Engineer: The target is a putative amidoligase from Eubacteriales, possibly a single domain of it: MAIGIQDQYFGTEIEMTGITRQRAAEKVAELFGTRAVCDGGYYGIWSVTDQEGKKWKFMYDGSIYTERRERGRMVPAGREYSTEMVSPKLSYGEMGKLQEVVRCLRHHGAKVNASCG

The starting binder is a nanobody, numbered sequentially along its chain: EVQLVESGGGQVETGGSLRLSCQASGSIDDFHSLAWFRQRPGKEREFVATILGETGFTTYGSSVKGRFTISRDNAKSTVYLQMNSLKPEDTAVYYCYAYRDGTYSWGQGTQVTVSS

Predicted starting complex, target first:
Amino acid sequence: MAIGIQDQYFGTEIEMTGITRQRAAEKVAELFGTRAVCDGGYYGIWSVTDQEGKKWKFMYDGSIYTERRERGRMVPAGREYSTEMVSPKLSYGEMGKLQEVVRCLRHHGAKVNASCG
Amino acid sequence: EVQLVESGGGQVETGGSLRLSCQASGSIDDFHSLAWFRQRPGKEREFVATILGETGFTTYGSSVKGRFTISRDNAKSTVYLQMNSLKPEDTAVYYCYAYRDGTYSWGQGTQVTVSS
Repeated sequence: MAIGIQDQYFGTEIEMTGITRQRAAEKVAELFGTRAVCDGGYYGIWSVTDQEGKKWKFMYDGSIYTERRERGRMVPAGREYSTEMVSPKLSYGEMGKLQEVVRCLRHHGAKVNASCG
Repeated sequence: EVQLVESGGGQVETGGSLRLSCQASGSIDDFHSLAWFRQRPGKEREFVATILGETGFTTYGSSVKGRFTISRDNAKSTVYLQMNSLKPEDTAVYYCYAYRDGTYSWGQGTQVTVSS
């Protein structure tokens, strides 16, 4: 059986700074009408359930150069501004959902750099 | 803060149709999320349908896909839920949800009752 693009799945990891990990999770939760939950671990992984029950995770990533906005400029910031968003398994028909999540994060100050895995 | 008022609920027989409306107190042109949720008797609030952002990405809960359609009329600041082929398990309070720029609102809900 041939598998078309609509039958395939992907996950993505999006590195970001400019917004704290908690605030990023909270804004995505508000986009979905759900809530953000922190696991309470040392780095504090924030999880957000989307409308289909899939989990979006916001994790610390020590490789990210952290920045925050100050008077219209990006300046160095603390580790709370280091975020890797890990999407759930998504179909290609869900690309629009991913785009809207990224747009939401950018609107709230995220400086975003994406990679697909 | 935008206010949301649902209408169009009521009683209908199995197989019937209803159209729910959600009137916003202001423009909905720039909302990032417009959605319907429902709470069935004895259950937690669950997702029904959404329109996300400018892409207009829509998705539906698995139990309503193919039967329900969400739409919007920006000129009237209104979100709709067209509900067809209604079943007794669709009996619930239906809530409108809207999200914009870190601000969100829930409507007060409208009752839908589907009789056998």

Where does it sit?

Analyst: On the target's helical residues around E30 and L31 and from G96 to H108, plus loop residues such as G33, Q51 and E52. All three CDRs contribute, as do the binder's framework residues F37 and F47. Every structure and outcome here is a computed prediction, not a measurement. Each step is compared with the template, the best design so far.

Engineer: Does Y to R at position 99 give the target a stronger partner?

Analyst: No, a far weaker one is predicted. Y99, in CDR3, lies against the target's E30, L31 and C104 and hydrogen-bonds to H108. With arginine, no reliable complex emerges. A flexible, charged chain probably cannot replace a ring on this partly hydrophobic patch.

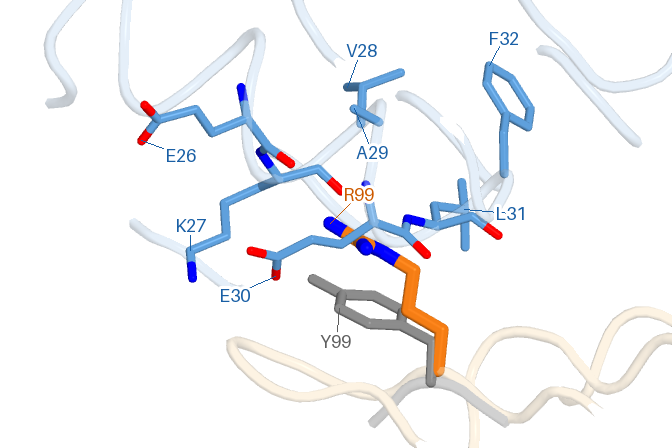
Y to R at position 99, overlaid on the template's pose near the target's E30 and L31, with the old side chain gray, the new one orange and target residues blue. Throughout, dashed lines are the polar contacts of just the one model drawn; the text counts only contacts that most of the models share.

Engineer: If I introduce S to Y at position 33, does binding go down?

Analyst: Yes, predicted binding drops sharply. S33, in CDR1, touches the target's L31 and hydrogen-bonds to its backbone. The tyrosine variant has no dependable placement, which suggests too little room for a ring.

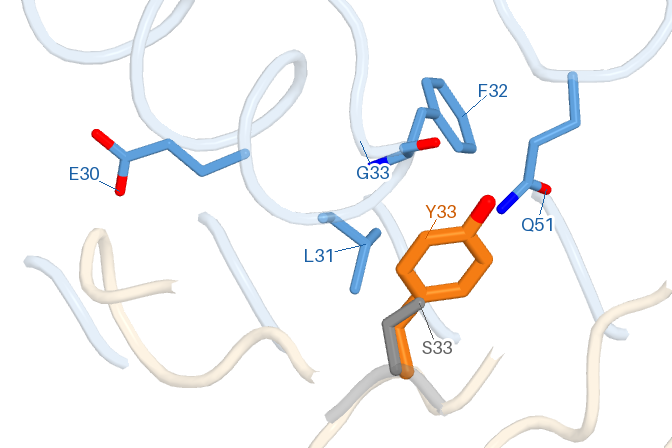
S to Y at position 33, overlaid on the template's pose near the target's L31 and F32.

Engineer: Do L to R at position 52 and Y to N at position 99 make a weaker binder?

Analyst: Yes, far weaker in the prediction, with no clear binding mode. L52, in CDR2, nestles against the target's L31, K97 and E100. Arginine brings charge there while asparagine removes the ring at 99, and either could be responsible.

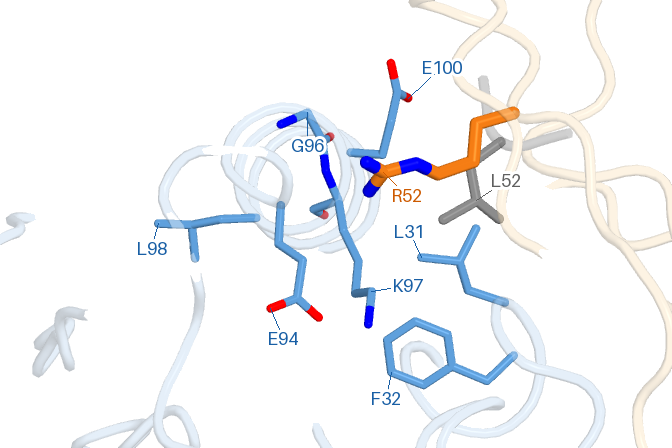
L to R at position 52, overlaid on the template's pose near the target's L31, K97 and E100.

Engineer: Does G to S at position 53 push affinity up or down?

Analyst: Predicted affinity goes far down, and the placement becomes uncertain. G53 only grazes the target's E100, so contacts don't explain this. Perhaps CDR2 needs a backbone shape that glycine adopts more easily.

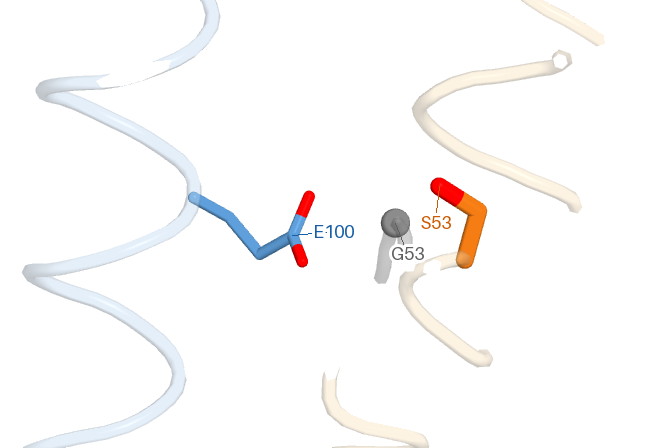
G to S at position 53, beside the target's E100.

Engineer: Could you check whether Y to H at position 97 makes a stronger partner?

Analyst: No, a much weaker one is expected, without a trustworthy complex. The binder's Y97, in CDR3, rests on the target's G33 and hydrogen-bonds to the backbone of E30. Histidine is aromatic too, but may be too short to do both.

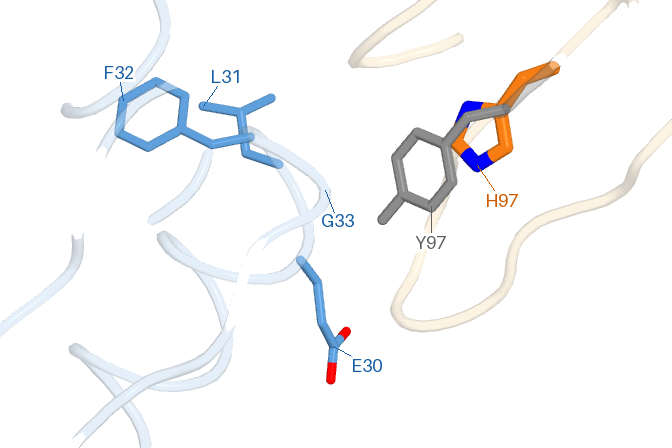
Y to H at position 97, near the target's E30 and G33.

Engineer: With Y to D at position 97 and Y to Q at position 99, does binding fall?

Analyst: Yes, modelled binding falls steeply, and no convincing arrangement remains. Both rings beside the target's E30 disappear, and aspartate could repel that glutamate. Their separate effects are unknown.

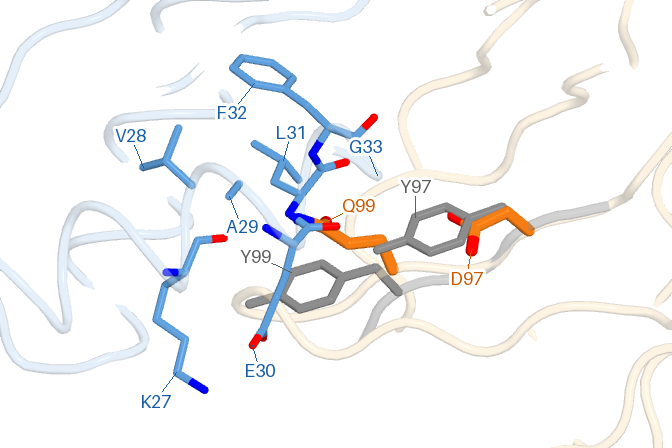
Y to D at position 97 and Y to Q at position 99, overlaid on the template's pose near the target's E30, L31 and G33.

Engineer: Does E to R at position 54 weaken the binder?

Analyst: No, predicted binding is about unchanged. E54, in CDR2, has a salt bridge with the target's R103 and a backbone hydrogen bond to E100, whereas arginine merely brushes E100. That salt bridge seems dispensable, as exposed ones often are. The template keeps E54.

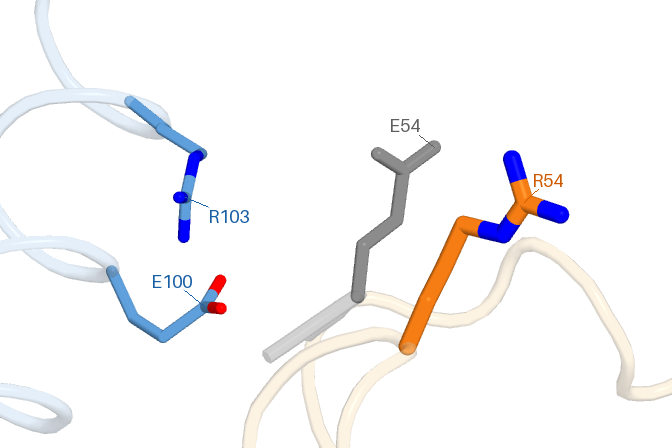
E to R at position 54, near the target's E100 and R103.

Engineer: Which way does H to R at position 32 move affinity?

Analyst: Far up, by prediction, and this becomes the template. H32, in CDR1, leans on the target's H107. Arginine instead lies along E100 and R103, forming a salt bridge with E100 despite R103's nearby positive charge. The binder's D101 trades its hydrogen bond to H107 for a salt bridge with R103, and F57 reaches the target's G93, while T55 loses a hydrogen bond to E100 and Y99 leaves C104. Arginine's reach and polar tip plausibly suit this charged helix.

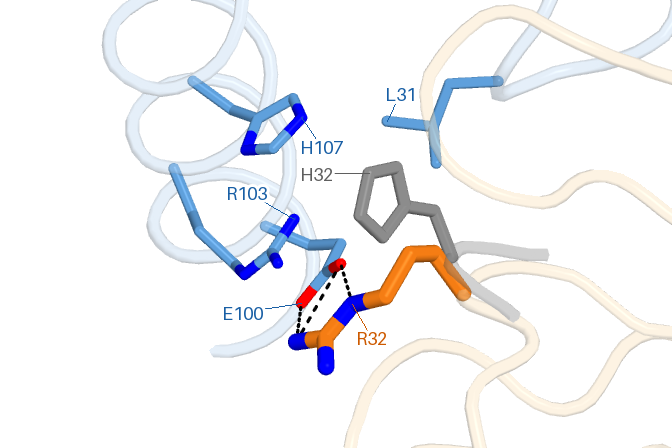
H to R at position 32, near the target's E100, R103 and H107.

Engineer: Does Y to K at position 99 offer a stronger partner than this template?

Analyst: No, a far weaker one is computed, with no reliable fit. Lysine might seem a match for the target's E30, but it probably cannot cover E30 and L31 as the flat ring does.

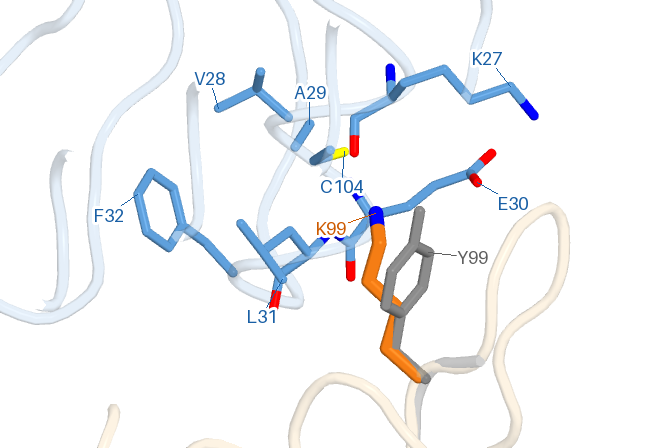
Y to K at position 99, overlaid on the template's pose near the target's E30, L31 and C104.

Engineer: If I combine Y to D at position 97 with D to L at position 101, does binding go down?

Analyst: Yes, it is predicted to drop heavily, leaving the complex unresolved. Aspartate removes the ring from the target's G33, and leucine cannot keep the salt bridge from CDR3's D101 to R103. Losing Y97 may be enough, but the pair doesn't isolate it.

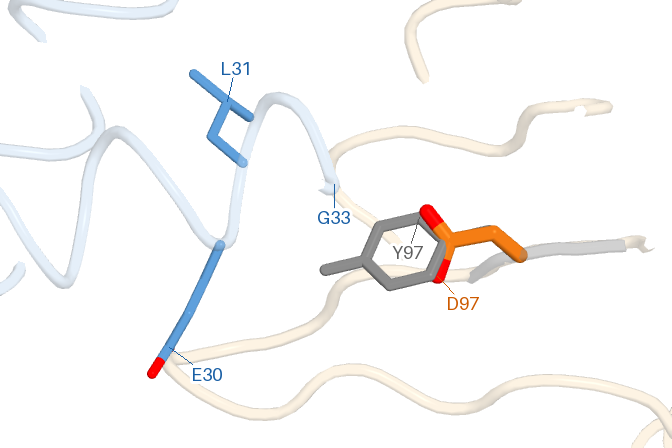
Y to D at position 97, overlaid on the template's pose near the target's E30, L31 and G33.

Engineer: Do S to F at position 33 and D to N at position 101 weaken binding?

Analyst: Yes, greatly, according to the prediction, which finds no credible placement. Phenylalanine may crowd the target's L31, as suspected for tyrosine, while asparagine removes the charge paired with R103. Either or both could matter.

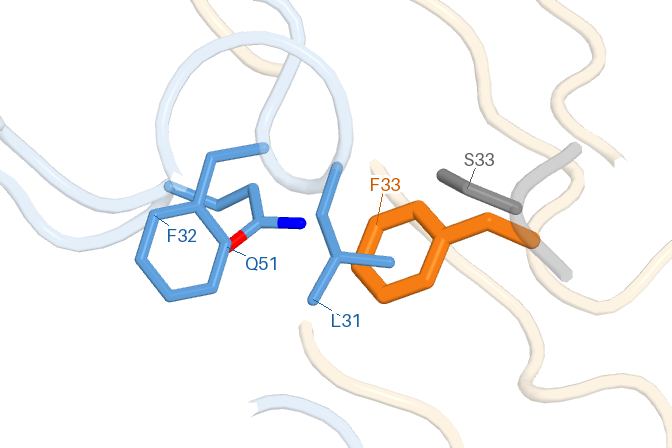
S to F at position 33, near the target's L31, F32 and Q51.

Engineer: What's your view of R to K at position 32, affinity up or down?

Analyst: Down, in the model. Lysine keeps the charge but leaves the target's E100 and R103, only skimming L31. The salt bridge from D101 to R103 and F57's contact with G93 also go. Positive charge alone is apparently insufficient.

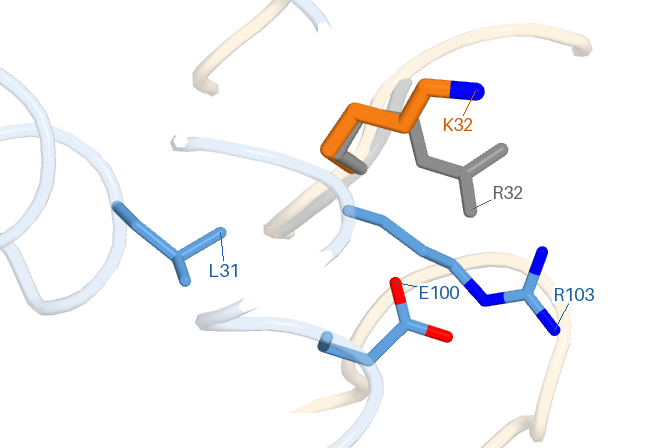
R to K at position 32, near the target's L31, E100 and R103.

Engineer: Would R to F at position 32 with D to Y at position 101 give a stronger partner?

Analyst: No, a weaker one is predicted. F32 sits against the target's R103, C104 and H107, and Y101 touches H107, but the salt bridges both old residues made are gone. The binder's E54 pairs with R103 again. The new ring contacts seemingly fail to repay the lost polar ones.

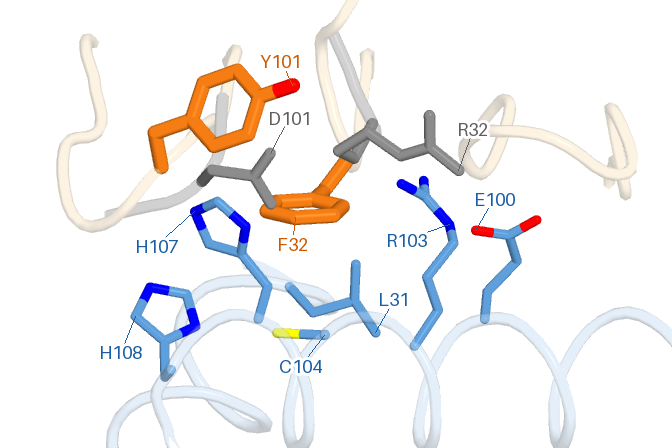
R to F at position 32 and D to Y at position 101, near the target's R103, C104 and H107.

Engineer: If I introduce R to S at position 32, does binding drop?

Analyst: Yes, computed binding drops a long way. Serine hardly meets the target's L31 and looks too short to reach E100 or R103. The binder's T55 and D101 recover hydrogen bonds to E100 and H107, but D101 loses its salt bridge.

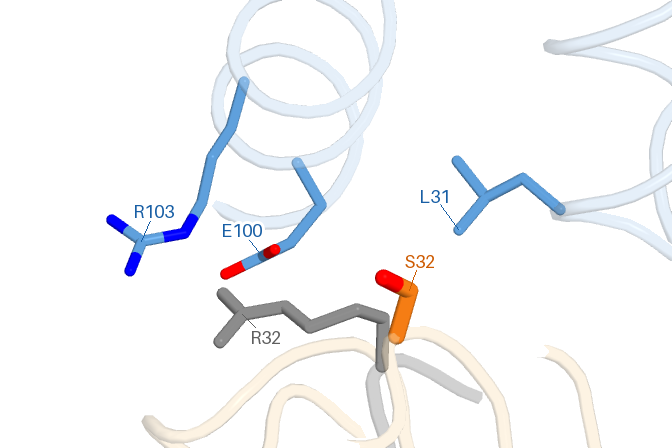
R to S at position 32, near the target's L31, E100 and R103.

Engineer: Does Y to R at position 97 make the binder weaker?

Analyst: Yes, far weaker as modelled. Arginine loses the hydrogen bond to the target's E30 backbone and only grazes L31, F32 and G33. The binder's R32 also shifts from E100 and R103 to H107. With histidine also faring badly, tyrosine's combination of ring and hydroxyl seems important.

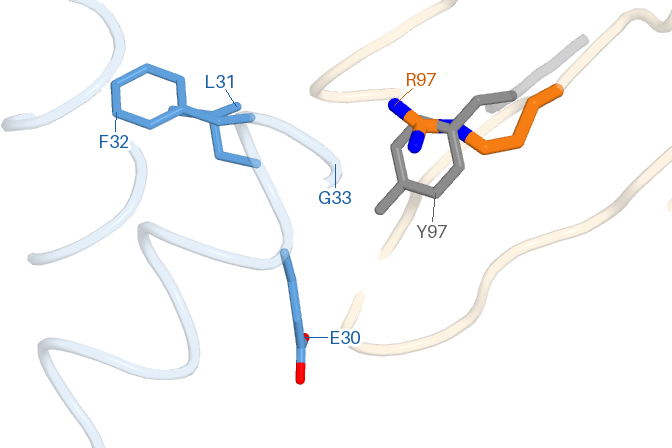
Y to R at position 97, near the target's E30, L31, F32 and G33.

Engineer: Do F to Y at position 57 and Y to F at position 99 push affinity up or down?

Analyst: Up, by prediction, and both changes enter the template. In CDR2, Y57 stays against the target's E94 and K97, exchanges G93 for G96, and adds a hydrogen bond to E52. F99 keeps E30 and L31 and adds C104 and H108. The added hydroxyl, the more hydrophobic ring at 99, or both may help. R32 moves to C104 and H107, hydrogen-bonding to the latter, so its salt bridge with E100 appears nonessential.

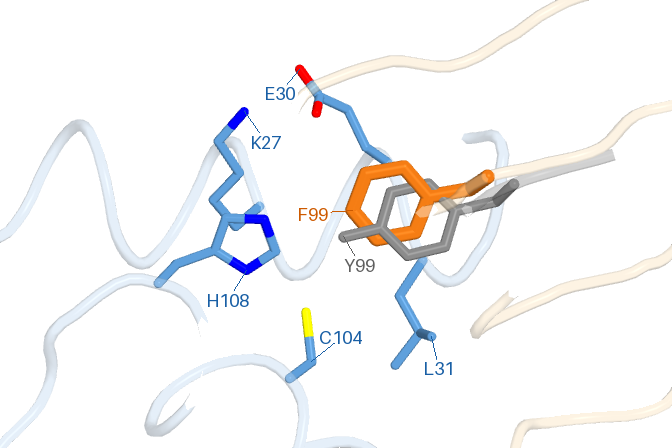
Y to F at position 99, near the target's E30, L31, C104 and H108.

Engineer: Could you check whether S to A at position 33 yields a stronger partner?

Analyst: No, an equivalent one is expected, so S33 stays. Alanine still touches the target's L31 but loses the backbone hydrogen bond, while the binder's D101 gains one to H107. Given the aromatic variants, small size seems to matter more than the hydroxyl.

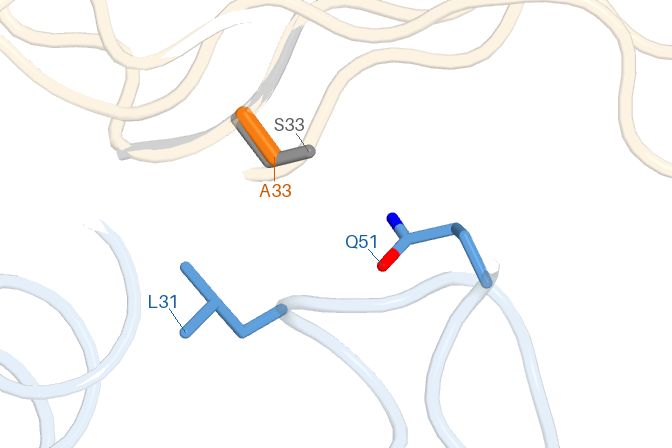
S to A at position 33, near the target's L31 and Q51.

Engineer: With E to L at position 54 and G to D at position 102, does binding go down?

Analyst: No, predicted binding holds steady, and neither change is kept. L54 loses the backbone hydrogen bond to the target's E100. In CDR3, D102 loses glycine's backbone hydrogen bond to H108 and scarcely contacts K27 or H108. The binder's D101 picks up hydrogen bonds to H107 and H108, perhaps compensating.

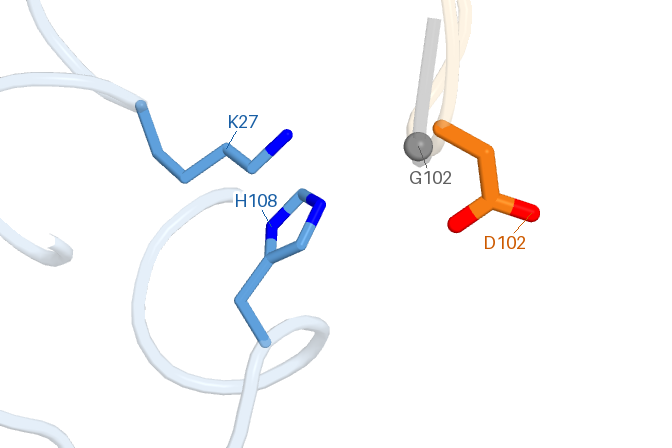
G to D at position 102, near the target's K27 and H108.

Engineer: Which design comes out best overall?

Analyst: The one with H to R at position 32, F to Y at position 57 and Y to F at position 99. It is predicted to bind far better than the start, with moderate confidence in the interface. Its sequence is: EVQLVESGGGQVETGGSLRLSCQASGSIDDFRSLAWFRQRPGKEREFVATILGETGYTTYGSSVKGRFTISRDNAKSTVYLQMNSLKPEDTAVYYCYAFRDGTYSWGQGTQVTVSS

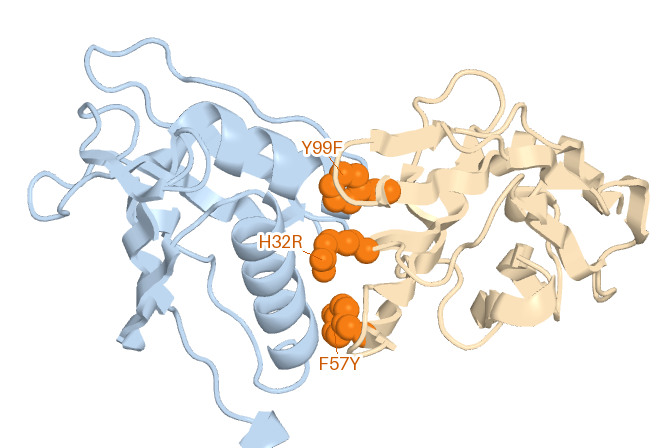
The whole final complex, with the target pale blue, the binder pale orange and side chains that differ from the start as orange spheres.

Engineer: So what does this target want from a binder?

Analyst: The predictions favor aromatic rings around the target's E30, L31 and G33: tyrosine at binder position 97, and phenylalanine or tyrosine at 99. At 32 they favor arginine, which reaches the helix carrying E100 and H107, over histidine, lysine or serine. Tyrosine at 57, bonding to the target's E52, is favored together with F99, though neither is tested alone.

They also favor a small residue at 33 and glycine at 53. L52 and D101 are reasonable to keep, although they only change alongside other positions. Position 54 looks tolerant, and 102 may be. The predictions argue against bulk at 33, and against trading the rings at 97 and 99 for charged or smaller polar side chains, even with the target's acidic E30 close by.